# Fitting a minibinder to a phosphodiester glycosidase domain

This site asks a binder to solve two chemical problems at once: cover exposed valine, leucine and proline side chains, and satisfy the backbone groups, serines and arginines lying between them. Burying the first set tends to pay, while burying the second without partners costs hydrogen bonds to water.

The target is a phosphodiester glycosidase domain-containing protein from Nitrobacteraceae, possibly a single domain of it, and the binder has 67 residues. All complexes here are modeled, and the binding outcomes are predictions drawn from them rather than measurements.

Target sequence: MAATAALAAVAELALSGGALQAAQFNWVAIAPHVSVLRQATYKTPSGAEIKFTAVRFHLGYVRLRLVGTAEAVAAGREVKDGIAKSIVNGEQKAELLSYSLEGVFGHLKDKPLVLGAVGWAVSQRSPVQLGLLKIKGHTASNLVARSTFSAVLCLHDEAGYPGYDATVPVLFSSNDITKLNPRAAKCRDAVQVGPRIVEEGARRGITEAELRTPRYQRGIFFVDDPHRNDWPEKSRDSARNGYLLVTHNKVHLYDLQTMLLEKDLYNGGDPHWAVNVAGDDQTGLLINDGAEPELIENTLATVGSALIVEHRNN

Starting binder: MITPEVKKDENGDIKALEFYEDGKYIGESNANKEAVKLILEVSFKVDTSKMSNDELAKAIVESLKKE

In silico complex, binder last:
Amino acid sequence: MAATAALAAVAELALSGGALQAAQFNWVAIAPHVSVLRQATYKTPSGAEIKFTAVRFHLGYVRLRLVGTAEAVAAGREVKDGIAKSIVNGEQKAELLSYSLEGVFGHLKDKPLVLGAVGWAVSQRSPVQLGLLKIKGHTASNLVARSTFSAVLCLHDEAGYPGYDATVPVLFSSNDITKLNPRAAKCRDAVQVGPRIVEEGARRGITEAELRTPRYQRGIFFVDDPHRNDWPEKSRDSARNGYLLVTHNKVHLYDLQTMLLEKDLYNGGDPHWAVNVAGDDQTGLLINDGAEPELIENTLATVGSALIVEHRNN
Amino acid sequence: MITPEVKKDENGDIKALEFYEDGKYIGESNANKEAVKLILEVSFKVDTSKMSNDELAKAIVESLKKE
């Protein structure tokens, strides 16, 4: 009797393979209020496998901003203009590094904790953003009419607190921008992304077109609900966590949606919303937690814009 | 397939790169003359110092199409 009960309990845990893997979501601190899951694996109940790295950051203690790749490279080169590049057998790689996450990182005056690709460059050799890109109130690229680019990631300062530099990420539909939604007009930074994957803590329905999208590497930006019902939070400590994730293998959005709804991913919180922010060879992540930046994925690919996560000095 | 074209202002200066998908306009970037010059110089190794607006417009469209 006791042996039979013990075997059944072990069998139930083994058959709940997702729960065992969820118990192994071991976030590792890399800075105050910033943690990472490196080279993690999740298996859906249907057997699909997702290999990924994710960064979690407390939105009350970090600052988020966007940087345009072309703008970052232009600023750096004008300071250093007049020095001829010696390019032998690596010319294209050197130029791609200039428009890559590594290139952007090298040109940034203040090195961020995290740098991740968001949005899509129009081509592998041009950092021109395909879709809306707004930085510090200035529109570098306009919204495009493309069905999969159905969302806008918006970064703005919390209302009512001038000089308080907490960043509030908000997700709008591209239609909200087209209709000149006044809340969307207040975005300090914005980038056209998509599709949305999780809405209001629940599975977003996947359209037939999105279902037919092949498997790709994916970059995902997402936020949790730390059991607070009064967002936007006025208290620093009560703010949500933000997350930036890249997959190391090619995945379907449906399988990603399943993983992003796992409660154990959120360390006692709940999922809130999630959006696909990068795809295929333009999915990239760089983590700077020490002497040398850690190059997680696709750090040499051309990107049109990047998300900066930086520690606040307060 | 995304195909770029150049939008010029009333003075003939490069104002934007227009994007077409399968022949249909989908949107545009506010890439100006200086942005186009930088892309040509950095990515395509084109010396832009003596190029006219029309030459720059032709070069960026041709360069992006060859990818």
């Amino acid at each position: 009797m006791a042996a039979t009960a013990a075997l059944a309990a072990v069998a139930e845990l083994a058959l709940s393979g997702g729960a065992l893997q969820a118990a192994q979501f071991n976030w590792v601190a890399i800075a105050p209020h910033v943690s990472v899951l490196r080279q993690a694996t999740y298996k859906t109940p249907s057997g699909a496998e997702i290999k990924f790295t994710a960064v979690r950051f407390h939105l009350g203690y970090v600052r988020l901003r966007l940087v345009g790749t072309a703008e970052a490279v232009a600023a750096g080169r004008e300071v250093k203009d007049g020095i001829a590049k010696s390019i032998v057998n690596g010319e294209q790689k050197a130029e791609l590094l200039s428009y890559s996450l590594e290139g952007v990182f090298g040109h940034l005056k203040d090195k961020p904790l995290v740098l991740g690709a968001v949005g899509w460059a129009v081509s592998q050799r041009s950092p021109v953003q395909l879709g809306l890109l707004k930085i510090k109130g200035h529109t570098a690229s306009n919204l495009v009419a493309r069905s999969t680019f159905s969302a806008v990631l918006c970064l703005h300062d919390e209302a009512g607190y001038p000089g308080y530099d907490a960043t509030v990420p908000v997700l709008f539909s591209s239609n909200d921008i087209t209709k000149l939604n006044p809340r969307a007009a207040k975005c300090r930074d914005a980038v056209q992304v998509g599709p949305r994957i999780v809405e209001e803590g629940a599975r977003r329905g996947i359209t037939e077109a999105e279902l037919r999208t092949p498997r790709y590497q994916r970059g995902i930006f997402f936020v949790d609900d730390p059991h607070r019902n009064d967002w936007p939070e006025k208290s620093r400590d009560s703010a949500r966590n933000g997350y930036l994730l890249v997959t190391h293998n090619k995945v379907h959005l449906y399988d990603l949606q399943t993983m992003l709804l796992e409660k154990d991913l959120y360390n006692g919180g709940d999922p809130h919303w999630a959006v696909n922010v990068a795809g295929d060879d333009q999915t990239g992540l760089l983590i700077n937690d020490g002497a040398e930046p850690e190059l997680i994925e696709n750090t040499l690919a051309t990107v049109g814009s990047a998300l900066i996560v930086e520690h606040r000095n307060n | 397939m995304i195909t770029p074209e150049v939008k010029k202002d009333e003075n003939g200066d490069i104002k934007a790169l227009e994007f077409y998908e399968d022949g249909k306009y989908i949107g545009e970037s506010n890439a100006n003359k200086e942005a186009v010059k930088l892309i040509l110089e950095v990515s395509f190794k084109v010396d832009t110092s003596k190029m006219s607006n029309d030459e720059l417009a032709k070069a960026i469209v041709e360069s992006l199409k060859k990818e």

Each round edits the best design so far, called the parent. Target residues are labeled as such, and all others belong to the binder.

## The C-terminus and the first helix

Round 1 makes Asp9Glu + Gly12Asn + Lys45Val + Glu67Leu. The first two loop positions have no lasting target contact, and Lys45 rests against target Glu91 and Glu95. The C-terminal Glu67 hydrogen-bonds to target Ser123 and the backbone of target Gln124 and Arg125, and forms a salt bridge with that arginine.

This variant is predicted to bind far less strongly, and the parent stays. No reliable binding arrangement emerges. A leucine side chain cannot replace the hydrogen bonds of a carboxylate, which makes Glu67Leu a reasonable suspect among the four.

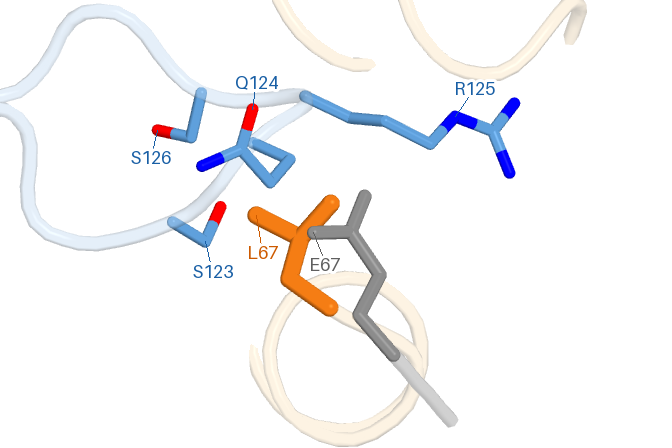
Glu67Leu is overlaid on the parent's pose beside target Ser123, Gln124 and Arg125, with the old side chain gray, the new one orange and target residues blue. Throughout, dashed lines are the polar contacts of just the one model drawn; some don't hold up in repeat predictions, and the text doesn't count them.

Round 2 makes Ile39Phe + Val42Asp + Phe44Gln + Lys45Thr. Along the first helix, Ile39 meets target Pro127, Val42 meets target Tyr99, and Phe44 lies against target Arg125. Lys45 follows in the loop.

The prediction flags this set as probably much looser than the parent, and it is dropped. The modeled binder finds no convincing position, plausibly because two nonpolar contacts turn polar while a third grows bulkier.

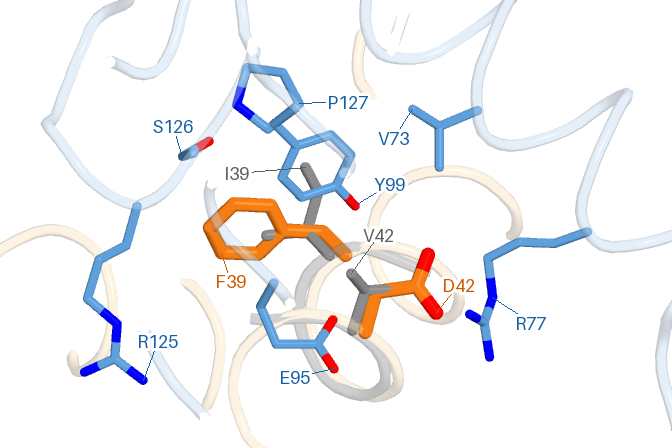
Ile39Phe and Val42Asp are overlaid on the parent's pose near target Tyr99, Arg125 and Pro127.

Round 3 makes Glu21Gln + Glu28Asp + Leu38Phe + Glu67Ala. Glu21, on the second strand, forms a salt bridge with target Arg146, and Glu28, on the third, bonds through its backbone to target Asn142. Leu38 touches target Ala74 and Arg77, while Glu67 holds the target's Ser123 loop.

Were the binder to take these on, the predicted result would be a large loss of binding, so the parent stands. The variant's placement becomes uncertain. Removing two carboxylates that face arginines could contribute, as could crowding from the new ring.

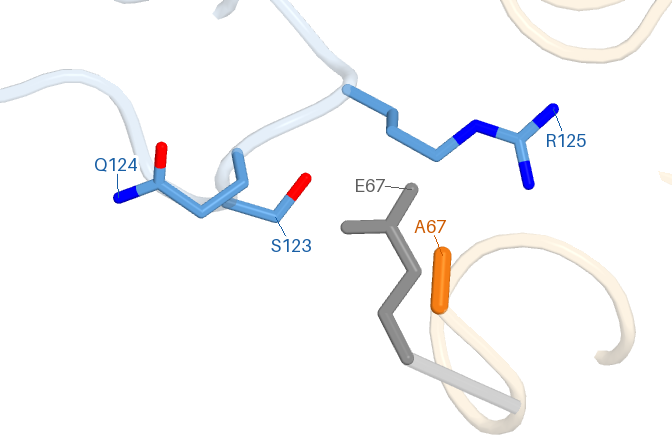
Glu67Ala is overlaid on the parent's pose beside target Ser123, Gln124 and Arg125.

Round 4 makes Phe44Tyr alone, at the end of the first helix, where the phenyl ring lies against target Arg125.

Carrying this edit, the modeled complex appears more stable, and the variant becomes the parent. Tyr44 keeps the arginine contact, while Ser29 loses its packing against target Ser141 and Glu67 loses its salt bridge. A ring with a polar tip may suit this polar loop better, but the contacts do not explain the gain.

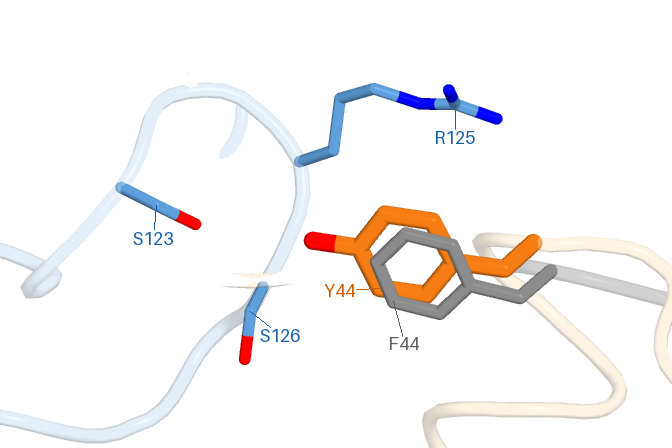
Phe44Tyr is shown with target Ser123, Arg125 and Ser126.

Round 5 examines Leu38Ile + Ile39Trp. In the new parent, Leu38 sits against target Val73, Ala74 and Arg77, and Ile39 against target Tyr99, Ser126 and Pro127.

Predicted binding is greatly diminished, and neither edit is kept. There is no dependable structure to inspect. Tryptophan may be too large for the space, and moving the branch point at position 38 may spoil the fit to the target's helix.

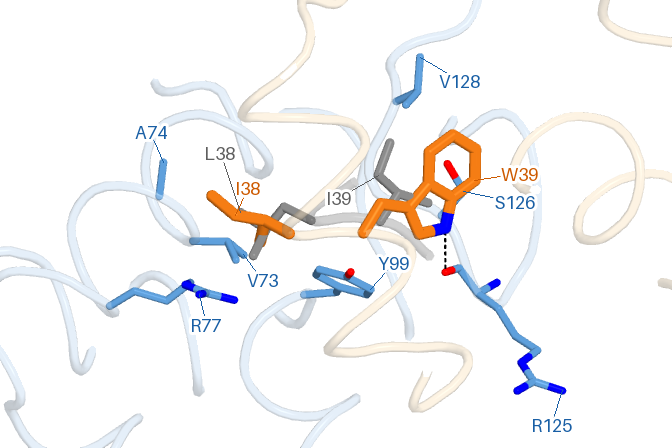
Leu38Ile and Ile39Trp are shown with target Val73, Ala74, Arg77 and Tyr99.

## The loop after the third strand and the helix face

Round 6 makes Leu17Phe + Asn30Thr + Val42Asp + Glu67Leu. Leu17, on the second strand, covers target Val128. Asn30, just past the third strand, hydrogen-bonds to target Thr139, Ala140 and Asn142. Val42 touches target Leu97 and Tyr99, and Glu67 still bonds to the target's Ser123 loop.

The variant is expected to bind much less strongly and is discarded. It settles into no trustworthy pose. Among several possible causes, Asp42 would have to shed water to sit against a leucine and an aromatic ring, which is costly for a charged group.

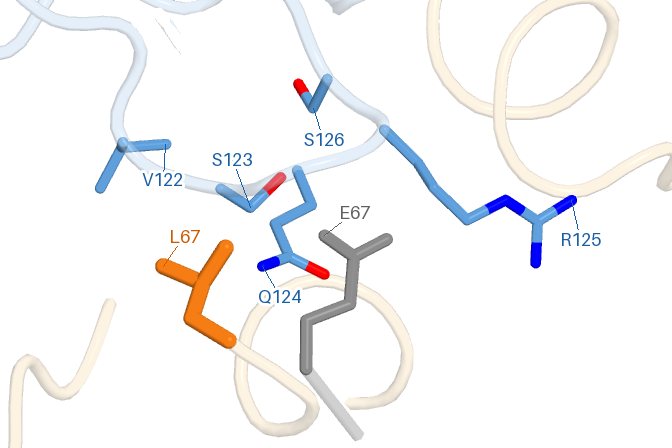
Glu67Leu is placed on the parent's pose alongside target Val122 through Ser126.

Round 7 makes Ala35Gln + Ser43Asp + Tyr44Phe + Glu67Leu. Ala35, in the first helix, has no regular target partner. Ser43 hydrogen-bonds with target Arg125, including its backbone, and Tyr44 and Glu67 touch the same residue.

The modeling flags this combination as probably far looser, leaving the parent in place. There are no secure contacts to read. Putting an aspartate near an arginine sounds attractive, but it removes serine's hydrogen-bond donor, and two other edits strip polar groups from the same neighborhood.

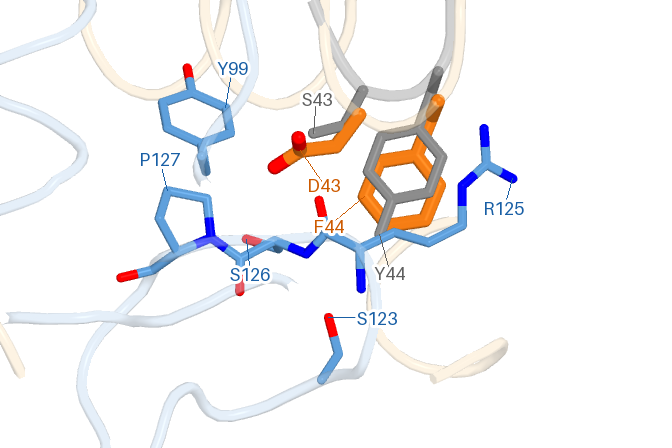
Ser43Asp and Tyr44Phe are overlaid on the parent's pose near target Arg125, Ser126 and Pro127.

Round 8 makes Val42Asp + Tyr44Phe + Val46Ile + Glu67Leu. Val46 is a loop residue without a steady partner. Val42 covers target Leu97 and Tyr99, while Tyr44 and Glu67 both meet target Arg125.

Were these adopted, a large loss of binding would be expected, so they are left behind. The docking is again unresolved. The likeliest trouble is a double mismatch, with a charge on a nonpolar patch and a hydrocarbon at a hydrogen-bonding site.

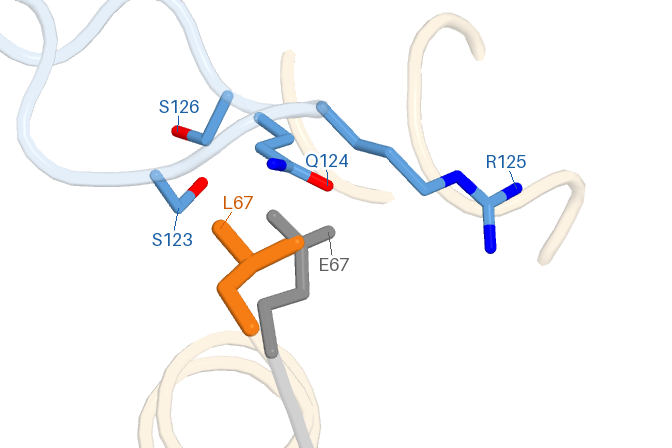
Glu67Leu is superimposed on the parent's pose next to target Ser123 through Ser126.

Round 9 makes Gly12Asp + Asn30Thr + Val42Asp + Glu67Leu. Gly12 makes no lasting contact. Asn30 bonds around target Ala140, Val42 meets target Leu97 and Tyr99, and Glu67 bonds around target Ser123.

With these edits, the modeled complex appears far less stable than the parent, which is retained. No clear binding mode appears. Three edits are shared with round 6, suggesting that the trouble lies among them without singling one out.

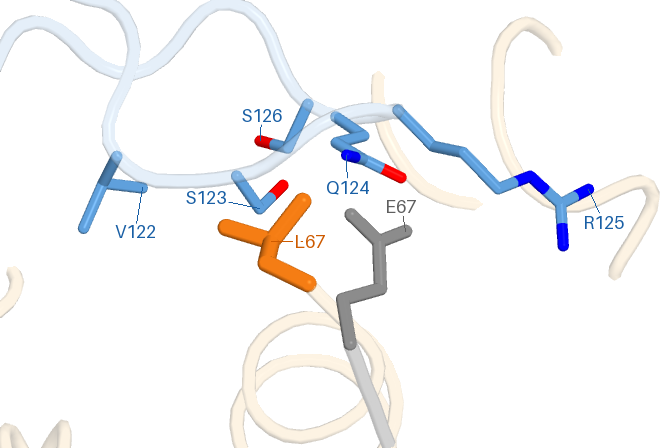
Glu67Leu is overlaid on the parent's pose with target Val122, Ser123 and Arg125.

Round 10 examines Ser29Ala + Asn30Glu + Tyr44Phe + Glu67Asp. Ser29 and Asn30 both hydrogen-bond to the backbone of target Ala140, and Asn30 also reaches target Thr139 and Asn142. Tyr44 and Glu67 lie against target Arg125.

Computed binding is sharply diminished, and the parent is unchanged. The binder cannot be placed with confidence. Neither alanine nor a charged glutamate has a side-chain donor, so the network at the end of the third strand may come apart.

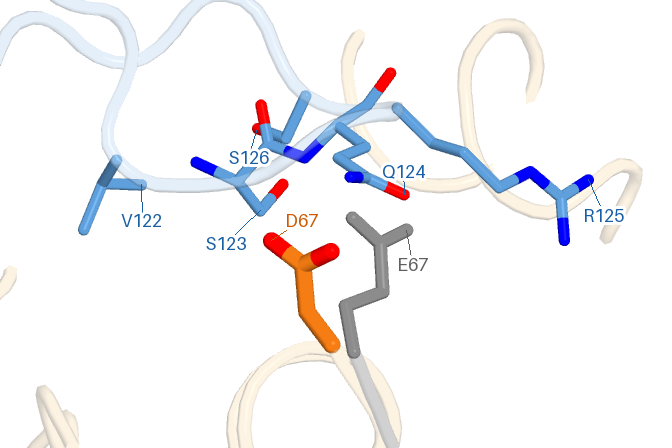
Glu67Asp is overlaid on the parent's pose beside target Ser123, Gln124 and Arg125.

## The second helix and the third strand

Round 11 makes Glu18Leu + Lys45Gly + Leu64Ile + Glu67Asp. Glu18, on the second strand, and Lys45 have no steady contact in this parent. Leu64, in the second helix, only grazes target Val122, Ser123 and Ser126, beside the hydrogen bonds made by Glu67.

This variant is predicted to bind more strongly, and all four edits pass into the new parent. Ile64 settles against target Val122 and Ser126. Asp67 keeps the bonds to target Ser123 and the backbone of target Arg125, giving up the one to target Gln124. Elsewhere, Ile2 now meets target Leu130, and Tyr44 bonds to the backbone of target Ser126. Leu18 and Gly45 make no lasting contact.

A closer fit around this target loop is a plausible cause, though no single edit earns the credit. Glu67Asp also appears in round 10, so the loss there probably depends on its companions.

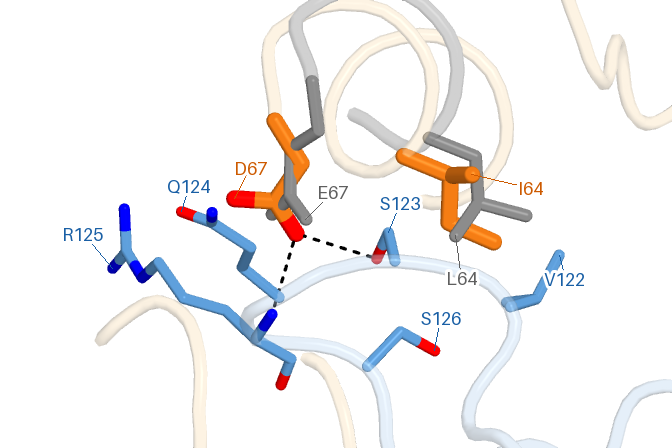
Leu64Ile and Glu67Asp are shown with target Val122 through Ser126.

Round 12 makes Ile26Val + Gly27Ala in the third strand. Ile26 lies against target Val144 and Ala145 and pairs backbone to backbone with the latter. Gly27 just brushes target Leu143 and Val144.

The prediction flags the pair as probably much looser than the parent, and neither edit is kept. No credible pose results. Where backbones run this close, an added methyl at position 27 could push them apart, while valine would cover less surface at 26.

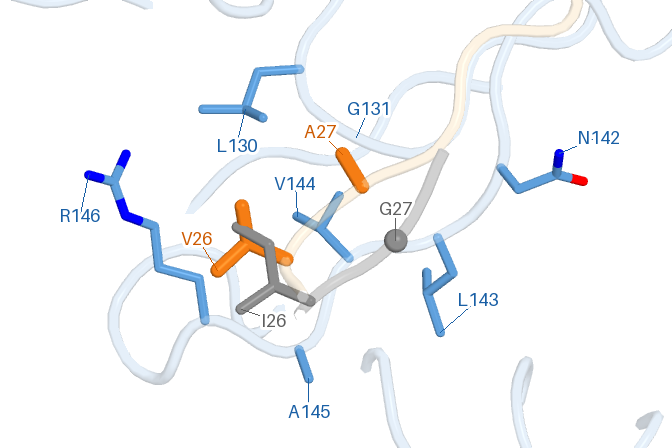
Ile26Val and Gly27Ala are overlaid on the parent's pose near target Leu143, Val144 and Ala145.

Round 13 makes Glu28Lys, reversing the charge of a residue that bonds through its backbone to target Asn142.

Were the binder to take on this edit, the predicted result would be a loss of binding, so Glu28 stays. Lys28 preserves the backbone pairing, rests against target Asn142 and adds a backbone bond to target Ser141. Asp67 gains contact with target Gln124, but Ser29 loses its bond to the backbone of target Ala140. That loss, or the charge reversal itself, may outweigh the added contacts.

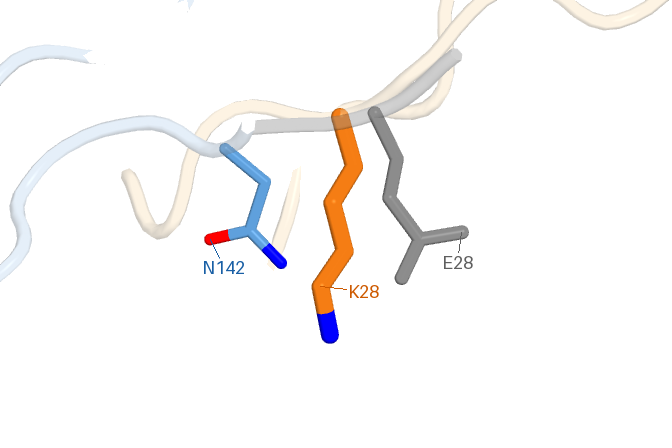
Glu28Lys is shown beside target Asn142.

## The first helix and the surrounding contacts

Round 14 makes Ile39Ala + Ile64Val. Ile39 touches target Ser126 and Pro127, and Ile64 meets the same loop at target Val122 and Ser126.

Carrying both, the modeled complex appears much less stable, and the parent remains. The binding geometry is left in doubt. Both edits remove carbon next to one target loop, probably leaving gaps in the packing.

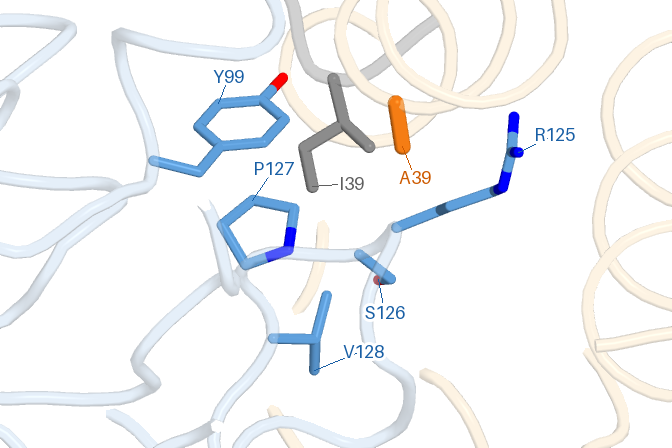
Ile39Ala is shown with target Tyr99, Ser126 and Pro127.

Round 15 examines Ile26Val + Ile39Lys. Ile26 covers target Val144 and Ala145, while Ile39 covers target Ser126 and Pro127.

Binding is predicted to be greatly diminished, so both isoleucines stay. The model gives no firm placement. Lysine would bring a charge into a packing position, but Ile26Val also features in round 12 and could be damaging in its own right.

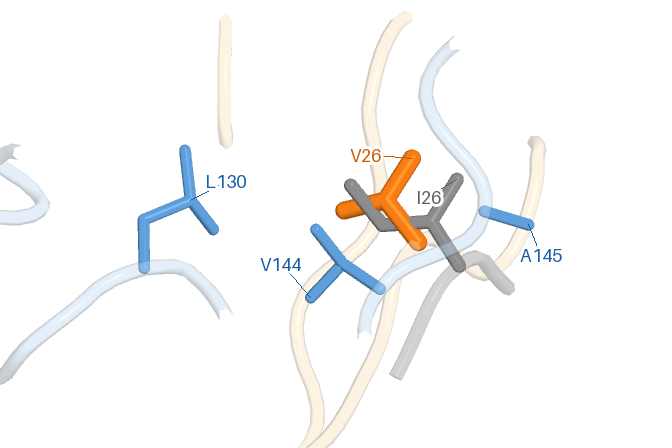
Ile26Val is overlaid on the parent's pose with target Leu130, Val144 and Ala145.

Round 16 makes Glu5Asp + Ala35Gln. Neither Glu5, on the first strand, nor Ala35, in the first helix, has a steady target contact.

The variant is predicted to bind more strongly and becomes the parent. Asp5 still has no partner on the target, and Gln35 only skims target Glu71. A longer polar side chain may suit that edge, but so light a contact does not explain the gain. The outcome does suggest that Ala35Gln is not the main problem in round 7.

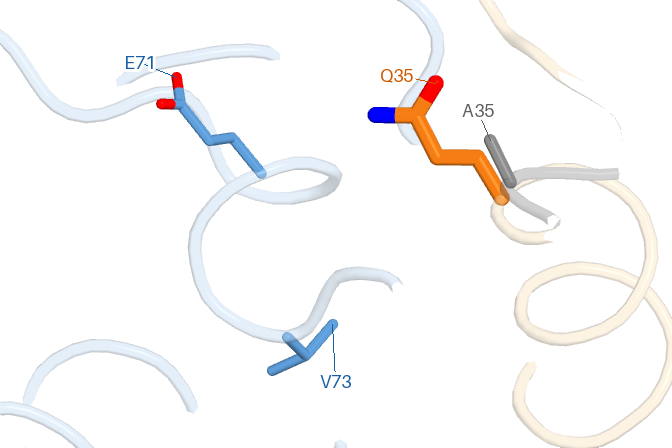
Ala35Gln is shown with target Glu71 and Val73.

## The whole interface

The round 16 design is the best overall, with a confidently modeled interface and far better predicted binding than the start. It carries Glu5Asp + Glu18Leu + Ala35Gln + Phe44Tyr + Lys45Gly + Leu64Ile + Glu67Asp.

Final binder: MITPDVKKDENGDIKALLFYEDGKYIGESNANKEQVKLILEVSYGVDTSKMSNDELAKAIVESIKKD

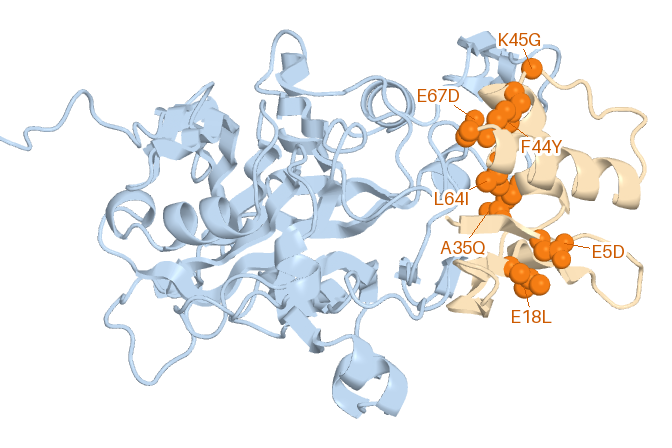
The final complex has the target in pale blue and the binder in pale orange, with side chains that differ from the start as orange spheres.

The predictions favor a third strand that bonds to the target's backbone, with Ile26 covering target Val144 and Ala145, a small Gly27, glutamate over lysine at 28, and the hydrogen-bonding Ser29 and Asn30 near target Ala140. Alongside it, the nonpolar Ile2, Leu17 and Phe19 together cover target Val122, Val128 and Leu130, and Glu21 pairs with target Arg146.

On the helices, they favor medium-sized aliphatic side chains: Leu38 against target Val73 and Ala74, Ile39 against target Pro127, Val42 against target Leu97 and Tyr99, and Ile64 against target Val122. The target's polar stretch from Ser123 to Ser126 is best served by Ser43, tyrosine at 44 and a carboxylate at 67.

Only the preferences at 28 and 44 rest on single edits, so the others are inferences. With that caution, the predictions argue against charge at 39 or 42, much larger or smaller side chains at 39, a nonpolar residue at 67, and changes in size or hydrogen bonding along the third strand.